Client: A glutamate at the start of a helix faces both a lysine and an aspartate on my antibody Fv. It belongs to the target, an antitoxin Xre/MbcA/ParS-like toxin-binding domain-containing protein from Pseudomonadota.

The target sequence is: MSASNASPEQLLLRTQKVMNALDDWGLTGEQILAVLDFPSTERSRHLARYRKDTPFPDDEKVICRVTFLLGIIDALRTTYPRNLQMGARWMAEPHIRLKNRCPLQAMLEDGEQGVVAVLSELDCAYAWELSGSKIN

The starting heavy and light chains are: VH: EVQLVESGGGLVQPGGSLRLSCAASGFTVSSYSIHWVRQAPGKGLEWVAYIRPSKGSTYYADSVKGRFTISADTSKNTAYLQMNSLRAEDTAVYYCARADPPPGGVAEYLLYWGQGTLVTVSS VL: DIQMTQSPSSLSASVGDRVTITCRASQSIIKHLAWYQQKPGKAPKLLIYSASSLQSGVPSRFSGSRSGTDFTLTISSLQPEDFATYYCQQNYDKPLTFGQGTKVEIK

Co-folded model of the target and the binder:
Amino acid sequence: MSASNASPEQLLLRTQKVMNALDDWGLTGEQILAVLDFPSTERSRHLARYRKDTPFPDDEKVICRVTFLLGIIDALRTTYPRNLQMGARWMAEPHIRLKNRCPLQAMLEDGEQGVVAVLSELDCAYAWELSGSKIN
Amino acid sequence: EVQLVESGGGLVQPGGSLRLSCAASGFTVSSYSIHWVRQAPGKGLEWVAYIRPSKGSTYYADSVKGRFTISADTSKNTAYLQMNSLRAEDTAVYYCARADPPPGGVAEYLLYWGQGTLVTVSS
Amino acid sequence: DIQMTQSPSSLSASVGDRVTITCRASQSIIKHLAWYQQKPGKAPKLLIYSASSLQSGVPSRFSGSRSGTDFTLTISSLQPEDFATYYCQQNYDKPLTFGQGTKVEIK
């Protein structure tokens, strides 16, 4: 049973949004497959359709990863609304709570738990950004 | 200083076997992916295989799959290419290389190369 | 597998010339293309990564560009030490694949 009530058009827009972000972050085709939790038999040459006219498959693992990735994309947009390159830099710079790895590396090495850890790191960074380093 | 040194090349008859070594210094082999790239005399570069020891991941070019095995020994900081059922078309200089992501990215490029070792398969 | 078609196979040029080498991918590889220089008897050396980013220590006369699946290496003013063979290589998907190479000869 699908957990999503999104229309086919909404699913395609979400798919394109995720693919654009993964490309902007500089992932290779095989890295994209790994981050999305596609089966090892899937080929990177098939990814082009997800940039164009095909929503991601209705696969529980893929849907879960897409949900977390959309959360990361939205948090980066909220944190860096005027500078998209700052979001990509954030994804590529080391973070202490990710064992001094960049968020992209954590996602590639730790799978779903890595993606969740990255989202959690952004929730903290977002809260700090909104508070303006709030004074007691 | 990062260094890679290949050894184990030589002359071998068709159907024979040879093991190449890629001794690493200045870094821990388990922390990177190590690739083998070969170049037949007067020809271009051909990617052969890679290993990522931290994940136990390997991948082989179709031309060598089933005949070649890449491995690593972290205690010796060395990667190996075991080549079995050798053919004349396997004659090449074999390079090992360490793949690195550039600053600000995770996509990997072959940045550090050894000097190569010649394998000649001839009757 | 992703095929990389490189042209020309060889060229002759004089010191100071602008040299252009092209490489075409058989499918989209986004920007995941590298350029290597190889001198006789030596291992390849990385010049350009991510289609257009200059590797540290590489002279600024080298540049790379991308238009769709077409990639270009340019040497703005050829120097005597640039006499070499140049290879493009995609790292978008495995197996990693190289172009056939372009031999640059000094007239």

Consultant: That is target E30, beside light K94 and D93, with each chain numbered sequentially rather than by an antibody scheme. All structures and binding effects here are computed predictions, not measurements. We compare each variant with the reference, the best design so far.

Client: Heavy A107 grazes target G26, T28 and Q31. Is the variant with A to G at position 107 worse at binding than the start?

Consultant: Yes, it is predicted to be far worse, with no reliable bound arrangement. Glycine may loosen the loop or remove a useful methyl group.

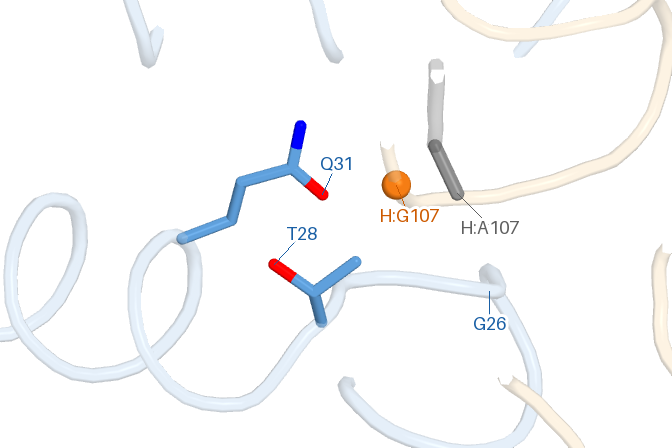
Heavy A to G at position 107 is overlaid on the earlier pose, with the old residue gray, the new orange, and target G26, T28 and Q31 blue. The close-ups each come from a single predicted structure, whose polar contacts are dashed; a bond that most other predictions lack is treated as absent in the text.

Client: Heavy G104 brushes target A92, heavy V106 rests against L104 and L108 with a backbone hydrogen bond to Q31, and light D93 hydrogen-bonds to S44. True or false: heavy G to V at position 104, heavy V to A at position 106 and light D to N at position 93 together would favor binding.

Consultant: False; predicted binding falls sharply, and no dependable pose emerges. Shrinking the valine may cost hydrophobic packing, but no swap is isolated.

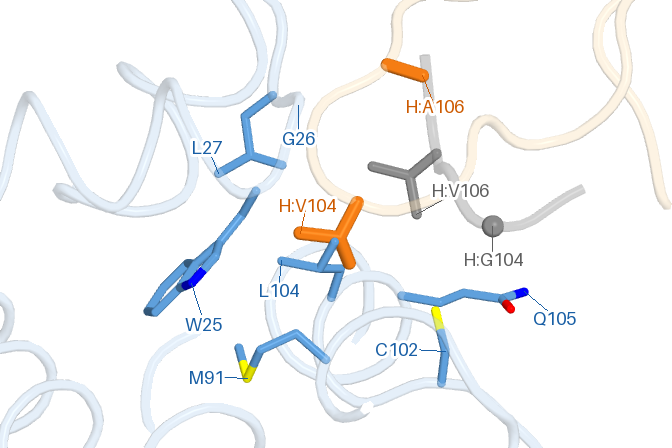
Heavy V to A at position 106 and G to V at position 104 are overlaid on the earlier pose near target M91, L104 and Q105.

Client: What's the outcome of heavy S to K at position 57, heavy A to G at position 107 and light K to S at position 94? S57 has no lasting contact, A107 grazes the target, and K94 forms a salt bridge with target E30.

Consultant: A large predicted reduction, with the antibody's placement uncertain. Losing the bridge may hurt, although the glycine alone could explain it.

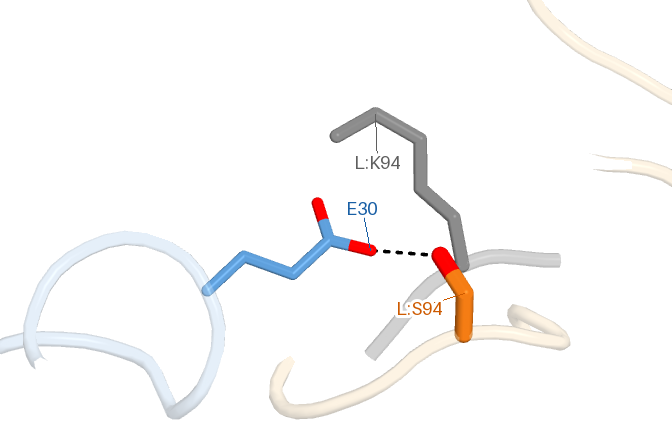
Light K to S at position 94 appears beside target E30.

Client: Is a variant changing only that bridging lysine, light K to R at position 94, worse than the reference?

Consultant: No, it is predicted to bind better and becomes the reference. R94 keeps the packing and salt bridge with target E30, perhaps pairing better through its broad guanidinium group. Light H32 gains packing against target L27, while heavy K55 loses its hydrogen bond to the E109 backbone.

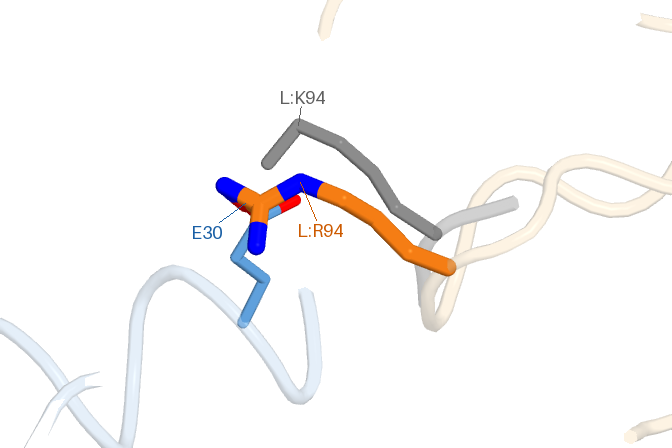
Light K to R at position 94 appears beside target E30.

Client: Light Q27 now skims target S44 and R45. True or false: Q to Y at position 27 would favor binding.

Consultant: False; predicted binding is about the same, so the reference stays. The ring lies against target R45, apparently adding little.

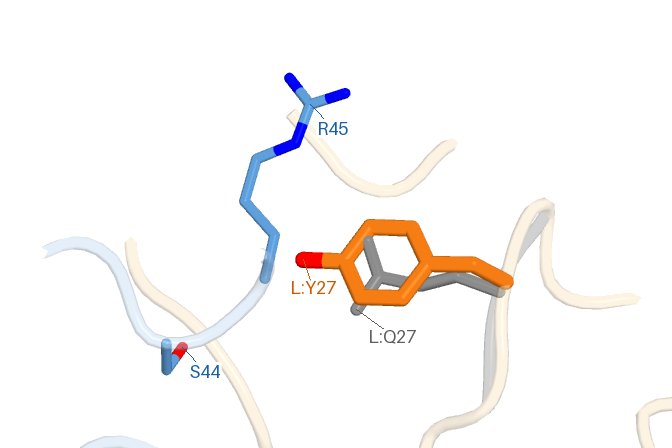
Light Q to Y at position 27 appears with target S44 and R45.

Client: Heavy Y50 hydrogen-bonds to target E30. What's the outcome of Y to R at position 50?

Consultant: A predicted improvement, which we carry forward. Heavy R50 and R52 both form salt bridges with E30, and light R94 hydrogen-bonds to the target's S40 backbone. More positive charge probably suits the glutamate.

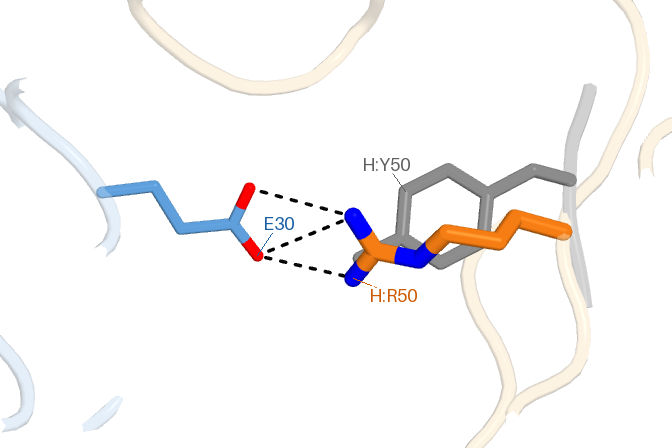
Heavy Y to R at position 50 appears beside target E30.

Client: Light N91 just reaches target T28. Is the variant with N to D at position 91 worse?

Consultant: Yes, far worse in the prediction. D91 makes the same faint contact, and light Q27 loses a hydrogen bond it had to target S44. The contacts explain little; partly burying an unpaired charge may be the cost.

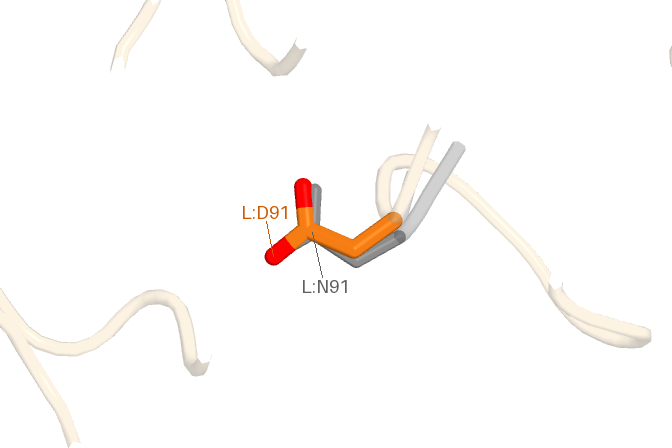
Light N to D at position 91 is shown, with no target residue close enough to draw.

Client: Heavy A107 still grazes target G26, T28 and Q31. True or false: A to Q at position 107 would favor binding.

Consultant: False; it is expected to disfavor binding strongly. Glutamine grazes the same residues, so contacts don't explain the drop. Since glycine also does poorly, the loop may need something alanine's size.

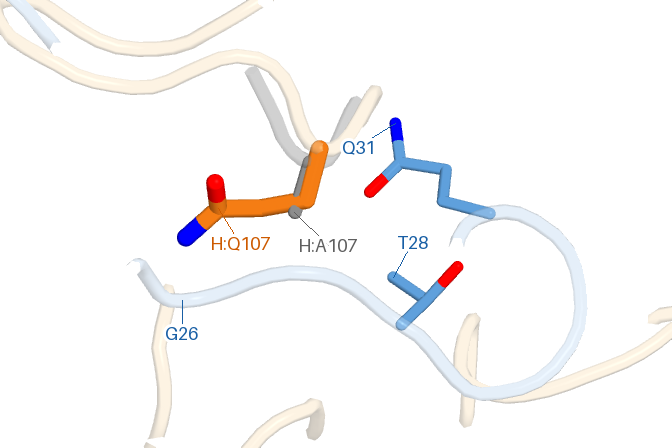
Heavy A to Q at position 107 appears with target G26, T28 and Q31.

Client: What's the outcome of heavy S to T at position 33, light Q to Y at position 27 and light P to Q at position 95? Q27 hydrogen-bonds to target S44 and leans on R45; the others have no lasting contact.

Consultant: A predicted improvement, and all three enter the reference. Y27 lies against target R45, Q95 brushes R43, and T33 makes no stable contact. Light R94 gains packing with target R43 and a hydrogen bond to the E42 backbone. Heavy R50 and R52 lose their E30 bridges, and light D93 its bond to the S44 backbone. Removing proline may let R94 settle differently, but no single swap can take the credit.

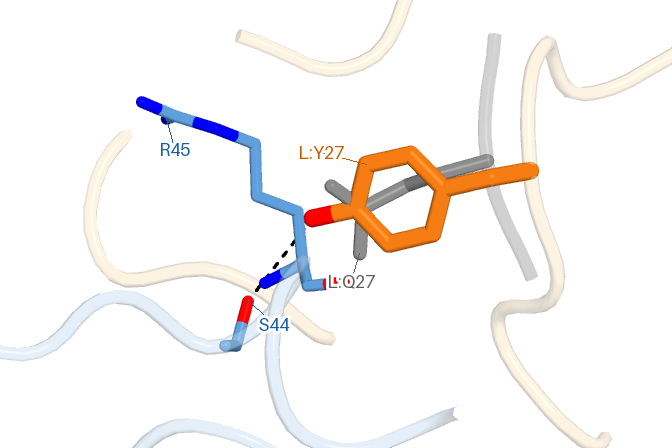
Light Q to Y at position 27 appears with target S44 and R45.

Client: Light H32 sits against target G26, L27 and T28, hydrogen-bonding to the L27 backbone. Is the variant with H to Y at position 32 worse?

Consultant: Yes, predicted binding is weaker. Tyrosine adds a hydrogen bond to the G26 backbone, and heavy R52 bridges to target E109, but light I30 loses its packing against target D23 and R51. The larger ring may displace its own loop.

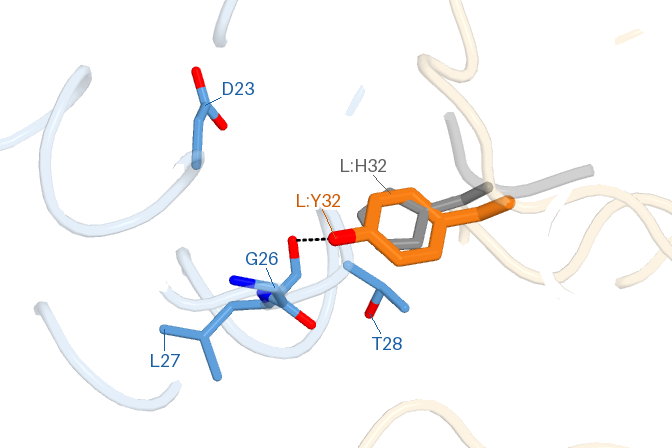
Light H to Y at position 32 appears with target D23, G26, L27 and T28.

Client: Heavy A107 keeps its faint contacts, light Y27 lies against target R45, and light Q95 brushes R43. True or false: heavy A to I at position 107, light Y to W at position 27 and light Q to N at position 95 together would favor binding.

Consultant: False; computed binding is far poorer, with no trustworthy pose. Isoleucine is a plausible culprit given the other swaps at 107, though the light changes could contribute.

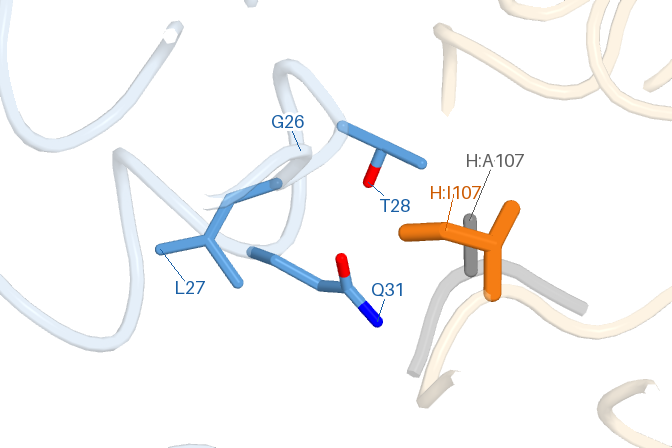
Heavy A to I at position 107 appears with target G26, L27, T28 and Q31.

Client: What's the outcome of heavy G to R at position 104, light Y to W at position 92 and light R to L at position 94? G104 brushes target A92. Y92 contacts target T28 through E30 and S44, and hydrogen-bonds to R51. R94 engages target E30, S40, E42 and R43.

Consultant: A predicted reduction. R104 bridges to target E93 but approaches positively charged R89. W92 reaches target I32 and L47 but loses the R51 and E30 hydrogen bonds. L94 keeps only packing against E30. Lost polar pairing may outweigh the added packing, though the swaps can't be separated.

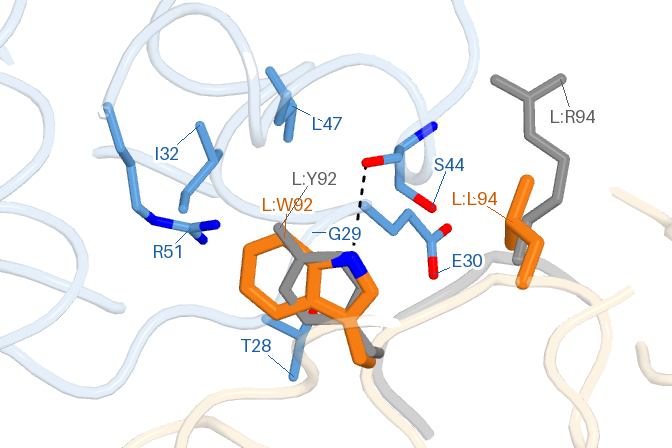
Light Y to W at position 92 and R to L at position 94 appear with target residues including E30, I32, L47 and R51.

Client: Light D93 sits near the like charge of target E30, bridges to R43 and hydrogen-bonds to S44. Is the variant with D to Y at position 93 worse?

Consultant: Yes, it is predicted to be much worse. Tyrosine rests against target S44 and R45 without those polar bonds, and light I30, Y92 and R94 each lose some packing. The aspartate probably helps seat the loop despite the nearby glutamate.

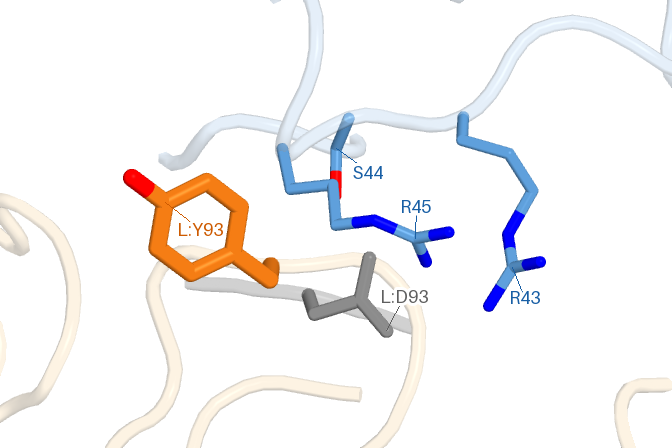
Light D to Y at position 93 appears with target R43, S44 and R45.

Client: Light R94 bridges to target E30, lies against R43 and hydrogen-bonds to the S40 and E42 backbones. True or false: R to S at position 94 would favor binding.

Consultant: False; it is expected to weaken binding. Serine retains only packing against E30. Heavy R50 regains its E30 bridge, which apparently cannot replace the light arginine's network.

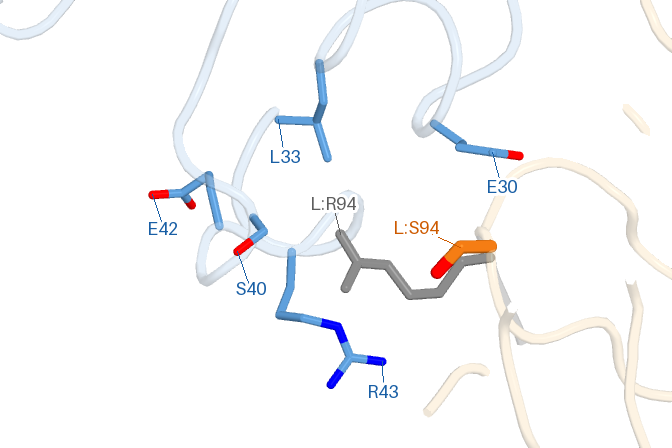
Light R to S at position 94 appears with target E30, L33, S40, E42 and R43.

Client: Which design is best overall?

Consultant: The one with heavy T33 and R50 and light Y27, R94 and Q95. It is predicted to bind far better than the start, with a confidently modelled interface.

Its sequence is: VH: EVQLVESGGGLVQPGGSLRLSCAASGFTVSSYTIHWVRQAPGKGLEWVARIRPSKGSTYYADSVKGRFTISADTSKNTAYLQMNSLRAEDTAVYYCARADPPPGGVAEYLLYWGQGTLVTVSS VL: DIQMTQSPSSLSASVGDRVTITCRASYSIIKHLAWYQQKPGKAPKLLIYSASSLQSGVPSRFSGSRSGTDFTLTISSLQPEDFATYYCQQNYDRQLTFGQGTKVEIK

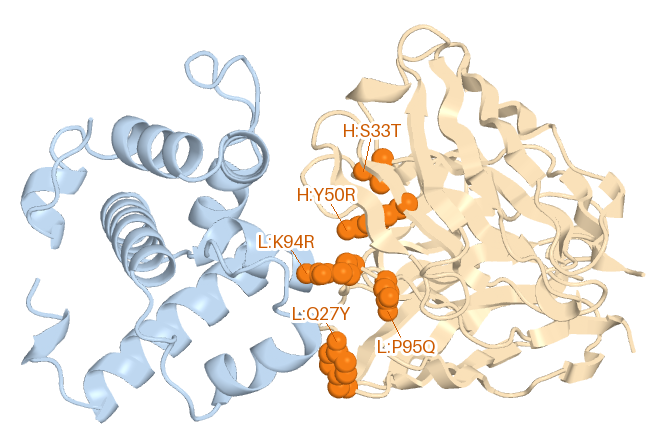
The whole final complex shows the target pale blue, the binder pale orange, and side chains that differ from the start as orange spheres.

Client: What does this target want from a binder?

Consultant: The predictions favor a polar network around target E30 and the stretch from S40 to S44. Light 94 does best with arginine, whose long side chain reaches both the glutamate and the backbone. Light 93 suits an aspartate paired with target R43, and light 92 a tyrosine bonded to R51. Arginine at heavy 50 helps when introduced, though its bridge is absent from the final model, where heavy Y59 hydrogen-bonds to E30.

Around that core, they favor keeping histidine at light 32 along the target backbone, light I30 against target D23 and R51, and hydrophobic heavy V106 against target L104 and L108, though those last two are never changed alone. They argue against replacing heavy A107, adding an acid at light 91, putting tyrosine at light 32 or 93, or making light 94 neutral.